The starting design was a 92-residue minibinder that lay with its second and third helices against the target, a DUF1870 domain-containing protein from Enterobacterales.

Target sequence: MTNKELKALRQILALECSEAAEHIGQVTTRTWQRWEDGSRAVPDDVANEITDFATLRDNMTEDRFEEFRRKGERITLNFYMTVDEFEKATGKRNVVMWKITNSVAGECLSAGIANLI

Starting binder sequence: METIEEAKAFARRAIREVDEAVAAGDESAPKRLSELADQAVEALQYFEAQPGQKEEREELAALVGTLSYNASEYERKVFRLRKEEEERRGGQ

Computed backbone of the complex, before any changes:
Amino acid sequence: MTNKELKALRQILALECSEAAEHIGQVTTRTWQRWEDGSRAVPDDVANEITDFATLRDNMTEDRFEEFRRKGERITLNFYMTVDEFEKATGKRNVVMWKITNSVAGECLSAGIANLI
Amino acid sequence: METIEEAKAFARRAIREVDEAVAAGDESAPKRLSELADQAVEALQYFEAQPGQKEEREELAALVGTLSYNASEYERKVFRLRKEEEERRGGQ
Repeated sequence: MTNKELKALRQILALECSEAAEHIGQVTTRTWQRWEDGSRAVPDDVANEITDFATLRDNMTEDRFEEFRRKGERITLNFYMTVDEFEKATGKRNVVMWKITNSVAGECLSAGIANLI
Repeated sequence: METIEEAKAFARRAIREVDEAVAAGDESAPKRLSELADQAVEALQYFEAQPGQKEEREELAALVGTLSYNASEYERKVFRLRKEEEERRGGQ
């Protein structure tokens, strides 16, 4: 995985560098930034994990488009302003899933298939 | 670092510091080791911009690569150990 690919996947997942560093890399933000600027090679297990999250996001998006096609009308999706709101709604404090959920919701809004609440 | 030989010597010393920190279980070391790796990367970038000395630059790049990998892996090990300790204590 190249440094540009790592950065692009982090951005698609809507993760800040600090969030990706803590929850995926298990490193400081500074070390994560060295992986993204290419001064340090991206570890294979980090590359695999961020790719798995990107695949999960793609699957979630496909499921929402299929739901829209079946209903024939706009769907309603939650968008969470904080991880605390996500935790209250879902029962688990999970920063990566919070950001993926919002990223999918934002894409569906942009595509005209969803309203957000 | 004024010469590529000084940069290689620095990188070799920094690799030994990582090995020593790992052996000692020094959980305070990761920040310092990361700073050494950053310094070695800066030196590599400087000499890679210079003409000539291709074999020496390749040797330096290999040392910097080893240093960077080893420092990051120990940082991750310490991070995981501290997270496990927090979970055992119930987040107190």

All structures and binding effects described here were predicted by computation, not measured. From the binder's second helix, Ser34, Asp38 and Val41 reached the target around Arg30, Ser39 and Arg40. The third helix ran from target Arg40, met by binder Ser68 and Ser72, toward the target loop spanning Gln26 to Thr28, met by binder Glu75, Arg76, Phe79 and Arg80. Each round made one swap in the parent sequence, meaning the best design up to that point.

The first round tried R76L. Binder Arg76 had hydrogen-bonded to the backbone of target Gly25, rested against Val27 and formed a salt bridge with Asp45. For this binder, the swap was predicted to hinder binding severely. The variant could not be placed reliably on the target, so its contacts were unknown, but leucine could have supplied neither polar interaction.

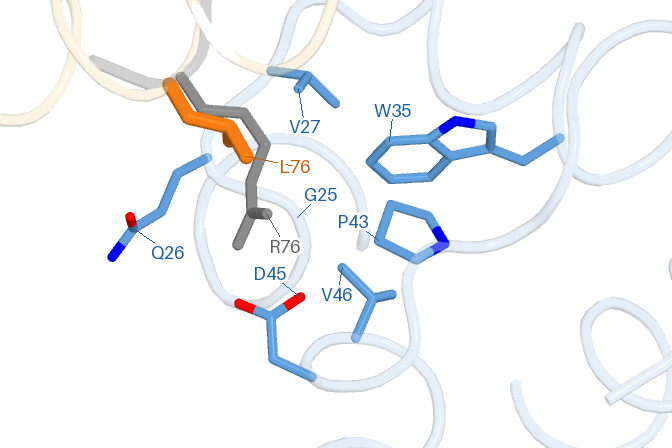
R76L laid onto the earlier design's pose near target Gly25, Val27 and Asp45, with the old side chain gray, the new one orange and target residues blue. Here and below, any dashes link polar atoms that lie close in one sampled model; the description keeps to bonds found in a majority of the models.

Next, S72D replaced a third-helix serine that had hydrogen-bonded to target Arg40. Modeling suggested that the binder gained a great deal of affinity, and the variant became the parent sequence. Asp72 formed a salt bridge with target Arg40 and a hydrogen bond with Trp35. Elsewhere, binder Ser34, Glu75 and Phe79 added contacts with target Arg34, Thr31 and Val27, respectively. The carboxylate probably suited the site because it could pair with a positive charge while accepting a hydrogen bond from the indole.

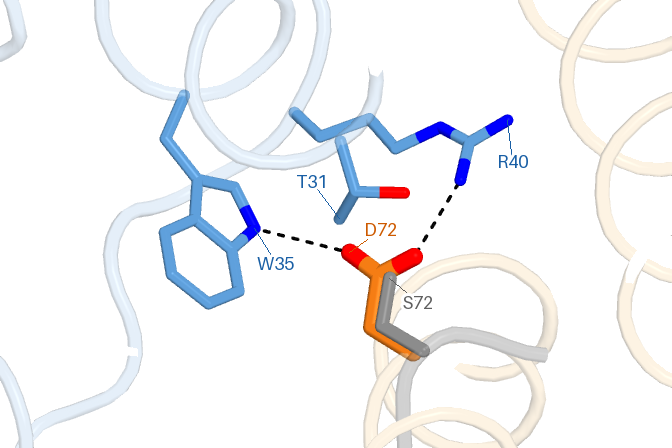
S72D beside target Trp35 and Arg40.

D72A then removed that carboxylate from between target Trp35 and Arg40. Predicted affinity decreased sharply relative to the parent sequence. Alanine only grazed target Val27, while binder Glu75 and Arg76 lost their packing against target Thr31 and Trp35, respectively. The aspartate may therefore have helped seat its neighbors as well.

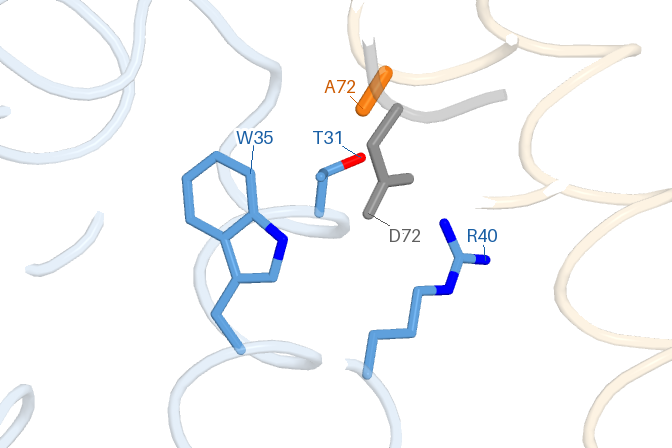
D72A with target Thr31, Trp35 and Arg40.

In the fourth round, S68G removed a third-helix side chain that had leaned on target Arg40. The swap was predicted to help binding, and it joined S72D in the parent sequence. Gly68 scarcely reached Arg40, and binder Ser34 gave up hydrogen bonds to target Arg34 and Arg40, though its backbone bond to Arg40 remained. These contacts did not explain the gain.

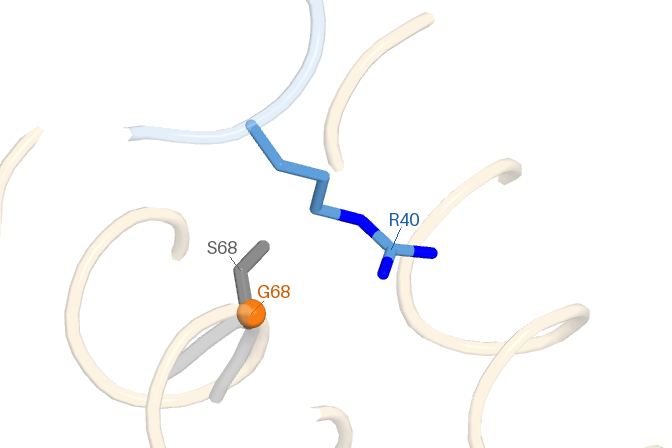
S68G next to target Arg40.

R76V replaced the arginine that engaged target Gly25, Val27, Asp45 and, by now, Trp35. In the model, the binder lost much of its affinity. No dependable arrangement of the complex emerged. Like leucine, valine lacked the charge and hydrogen-bond donors that the site appeared to favor.

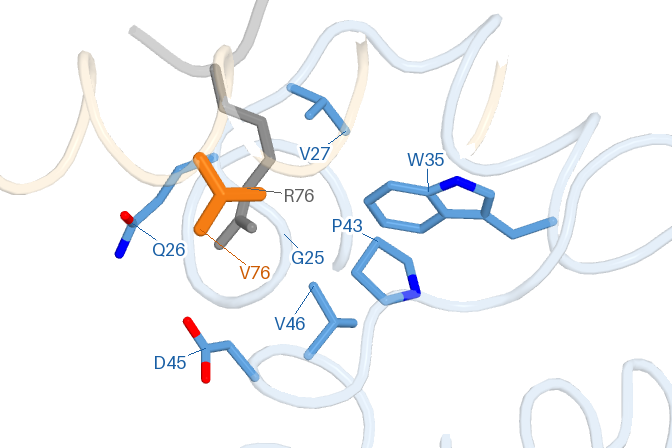
R76V near target Gly25, Val27, Trp35 and Asp45.

E75H altered a third-helix glutamate that had packed against target Val27 and Thr31 and hydrogen-bonded to Thr28, Thr31 and the Thr28 backbone. Computed affinity fell far below that of the parent sequence. The variant's position on the target was uncertain. An imidazole ring presumably could not accept hydrogen bonds from several directions as the carboxylate had.

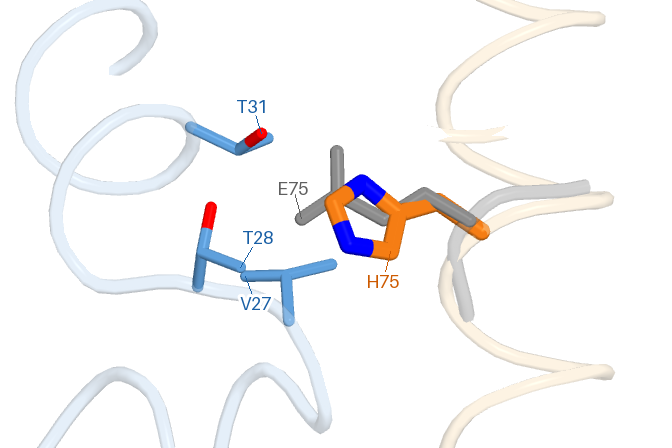
E75H facing target Val27, Thr28 and Thr31.

Farther along the helix, R80Q changed an arginine that had lain against target Gln26 and hydrogen-bonded to it. For this binder, the swap was expected to hinder binding. Gln80 made only glancing contact with Gln26, suggesting that a polar group needed arginine's reach to be useful here.

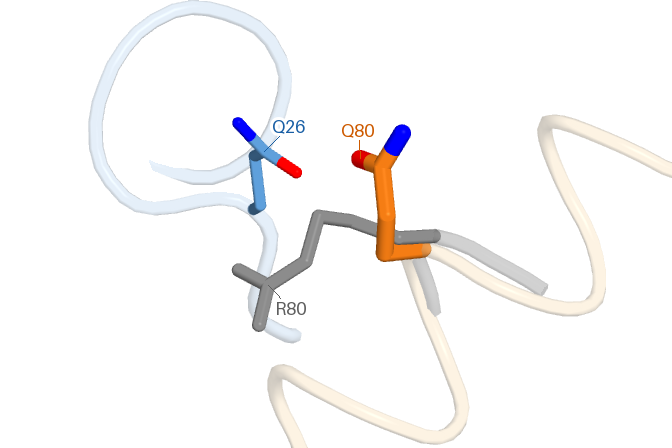
R80Q beside target Gln26.

The eighth round repeated D72A, now alongside Gly68, again removing the aspartate bonded to target Trp35 and Arg40. Modeling indicated a large loss of affinity. Ala72 merely brushed target Val27 and Trp35, and the same packing by binder Glu75 and Arg76 disappeared, as did that of binder Asp38 on target Arg34. The nearby glycine had apparently not relieved the need for a polar side chain.

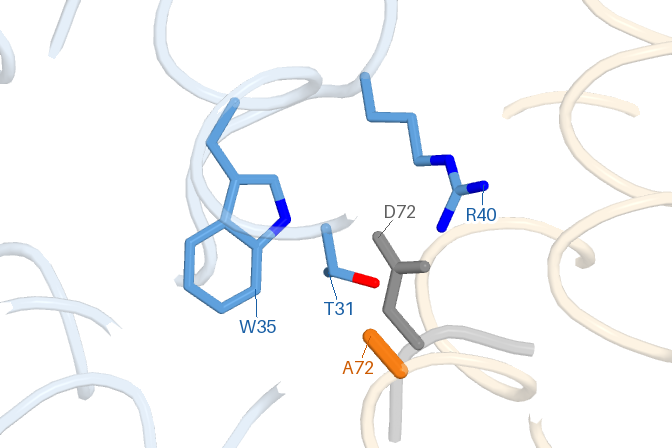
D72A near target Thr31, Trp35 and Arg40.

F79R exchanged a third-helix aromatic ring that had covered target Glu22, Gln26 and Val27. Predicted affinity dropped steeply relative to the parent sequence. Arg79 kept only the Val27 contact and formed no salt bridge with Glu22. A flexible, charged chain was probably a poor substitute for a broad, flat surface, even with an acid nearby.

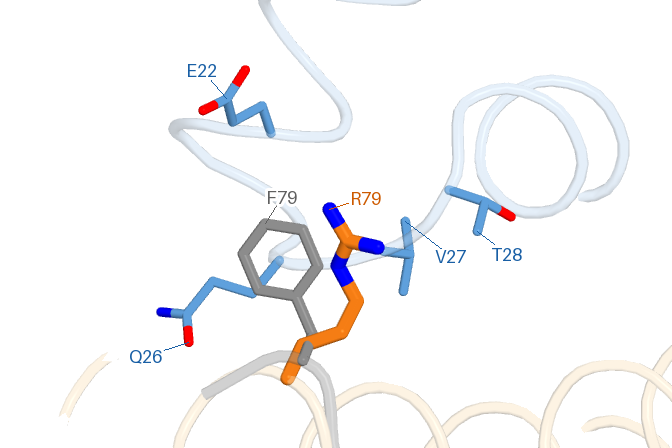
F79R with target Glu22, Gln26 and Val27.

R76S put a small hydroxyl side chain where arginine had spanned target Gly25, Val27, Trp35 and Asp45. The swap was predicted to hinder binding greatly. Ser76 found a hydrogen bond to the backbone of target Gln26, but binder Arg80 lost its own bond to that residue. The new bond seemed unable to replace the salt bridge and packing.

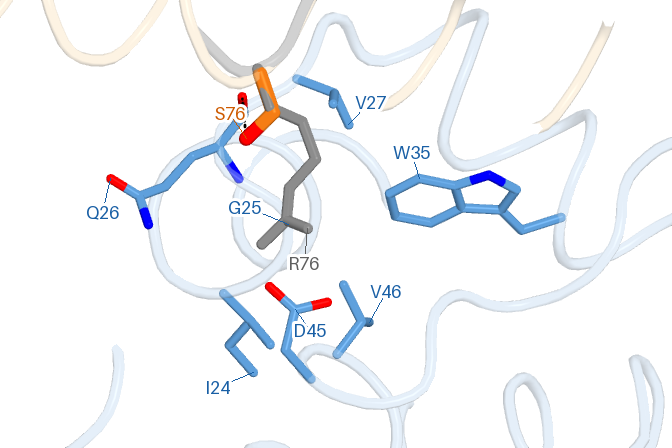
R76S among target Gly25, Gln26, Val27 and Asp45.

F79N substituted a small amide for the ring lying over target Glu22, Gln26 and Val27. Modeling suggested that the binder lost affinity heavily. Asn79 touched Gln26 and hydrogen-bonded to its backbone, but left Glu22 and Val27. Taken with F79R, this implied that broad packing mattered more here than polar bonding.

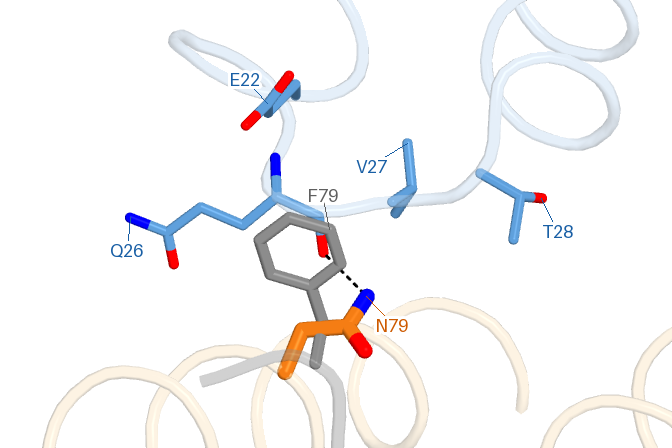
F79N beside target Glu22, Gln26 and Val27.

In the twelfth round, D72F placed a ring where aspartate had bonded to target Trp35 and Arg40. Computed affinity was far lower than for the parent sequence. Phe72 settled against target Val27, Trp35 and Pro43, while binder Glu75 and Arg76 each lost some packing. The added nonpolar contact apparently could not make up for the missing bonds to Trp35 and Arg40.

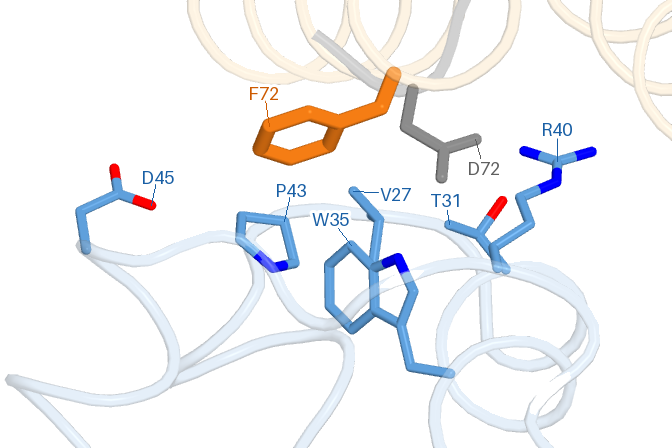
D72F amid target Val27, Trp35, Arg40 and Pro43.

E75N shortened and neutralized the glutamate held by target Val27, Thr28 and Thr31. For this binder, the swap was predicted to be very harmful to binding. The calculation yielded no trustworthy placement. Although asparagine could form hydrogen bonds, it likely lacked the length or charge to engage both threonines.

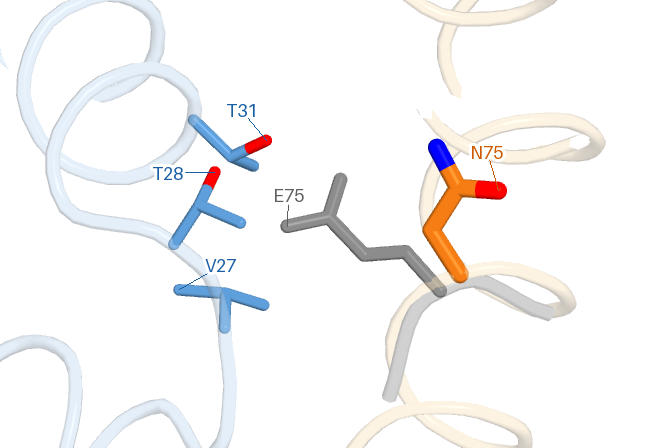
E75N near target Val27, Thr28 and Thr31.

R76A cut the side chain contacting target Gly25, Val27, Trp35 and Asp45 back to a methyl group. In the model, the binder lost affinity, though less than with leucine, valine or serine. Ala76 only skimmed target Gly25, Gln26 and Val27, and the missing arginine contacts plausibly caused the decline. Binder Ser34 and Ala37 gained contacts with target Arg40, but why alanine was better tolerated remained unclear.

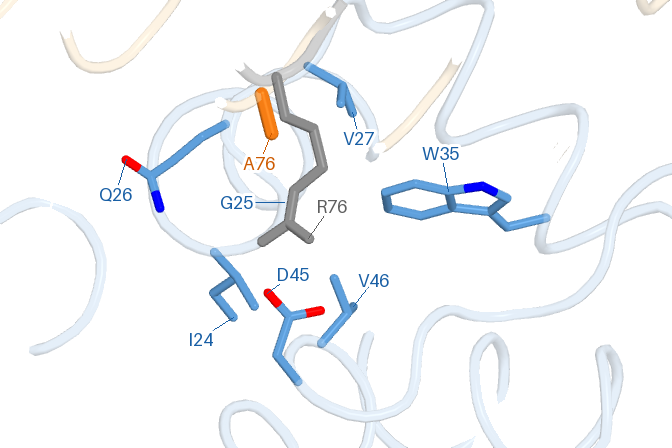
R76A with target Gly25, Gln26, Val27 and Asp45.

On the second helix, S34F enlarged a serine whose backbone had hydrogen-bonded to target Arg40. Predicted affinity decreased greatly relative to the parent sequence. Phe34 lay against Arg40 without that bond. Binder Asp38 and Val41 lost packing on target Arg34 and Ser39, respectively, and binder Glu75 lost its bond to the target Thr28 backbone. Such scattered losses suggested that the bulky ring had shifted the binder.

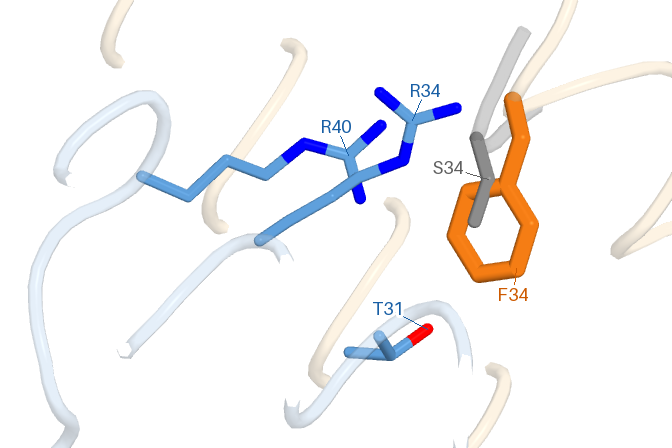
S34F beside target Arg34 and Arg40.

D72S restored the original serine in place of the aspartate paired with target Trp35 and Arg40. The swap was expected to hinder binding. Ser72 hydrogen-bonded to Arg40 but offered no salt bridge and no bond to Trp35. Keeping a polar link to Arg40 may have been why it cost less than alanine or phenylalanine.

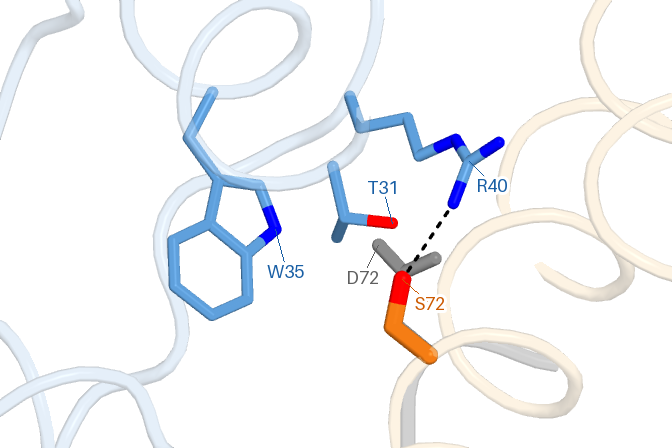
D72S with target Trp35 and Arg40.

E75L set a hydrocarbon side chain where glutamate had touched target Val27 and bonded to Thr28 and Thr31. Modeling pointed to a major loss of affinity. As with histidine and asparagine, no well-defined complex was obtained. Nonpolar bulk alone seemed insufficient for a site lined with hydrogen-bond donors.

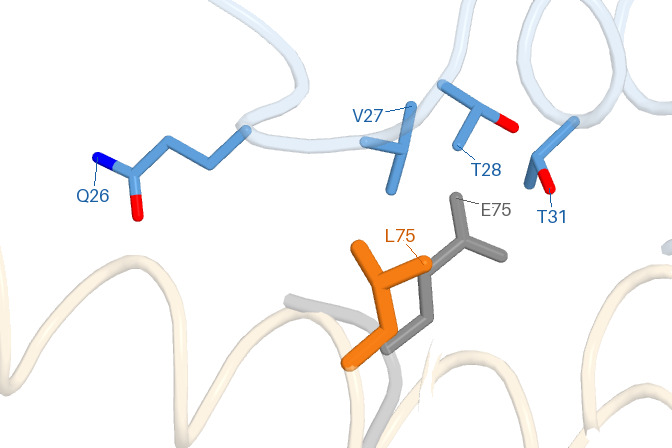
E75L facing target Val27, Thr28 and Thr31.

R76M offered a long, uncharged chain in place of the arginine contacting target Gly25, Val27, Trp35 and Asp45. Computed affinity decreased relative to the parent sequence. Met76 instead nestled against target Pro43 and Val46, which may have partly offset the loss of the salt bridge and backbone hydrogen bond.

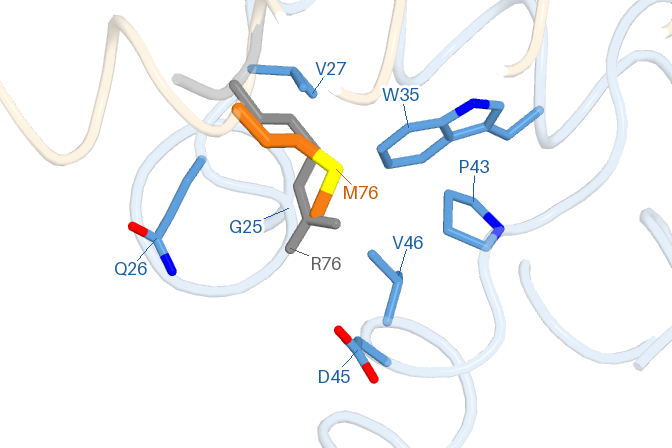
R76M near target Gly25, Pro43, Asp45 and Val46.

The best design overall carried S72D and S68G. It was predicted to bind far better than the starting design, and its interface was modeled with confidence.

Final binder sequence: METIEEAKAFARRAIREVDEAVAAGDESAPKRLSELADQAVEALQYFEAQPGQKEEREELAALVGTLGYNADEYERKVFRLRKEEEERRGGQ

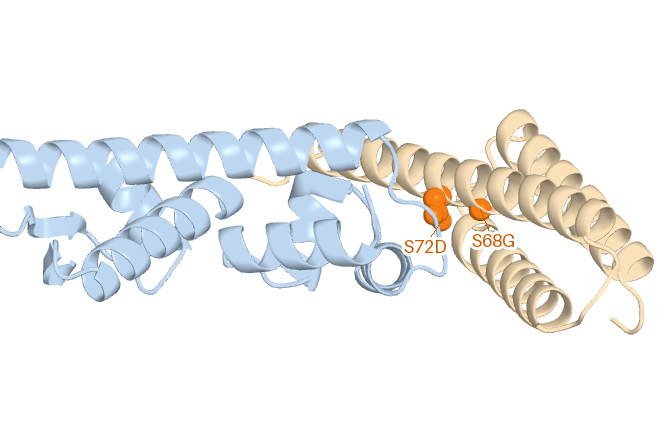
The final complex, with the target pale blue, the binder pale orange and the changes from the start, S68G and S72D, as orange spheres.

Against this target, the predictions favored a third helix that presented charged groups to specific partners. Position 72 did best with aspartate, facing target Trp35 and Arg40. Position 75 called for glutamate, accepting hydrogen bonds from target Thr28 and Thr31, and position 76 for arginine, linking the target Gly25 backbone to Asp45. Beyond these, the models preferred an aromatic ring at 79 over target Glu22, Gln26 and Val27, and the long reach of arginine at 80 toward Gln26.

Near target Arg40, the predictions favored small residues at binder positions 34 and 68: serine over phenylalanine at the first and, for no evident reason, glycine over serine at the second. They argued against adding bulk at 34, making 79 polar, or trading the charges at 72, 75 and 76 for neutral side chains, even where the replacement found new contacts of its own.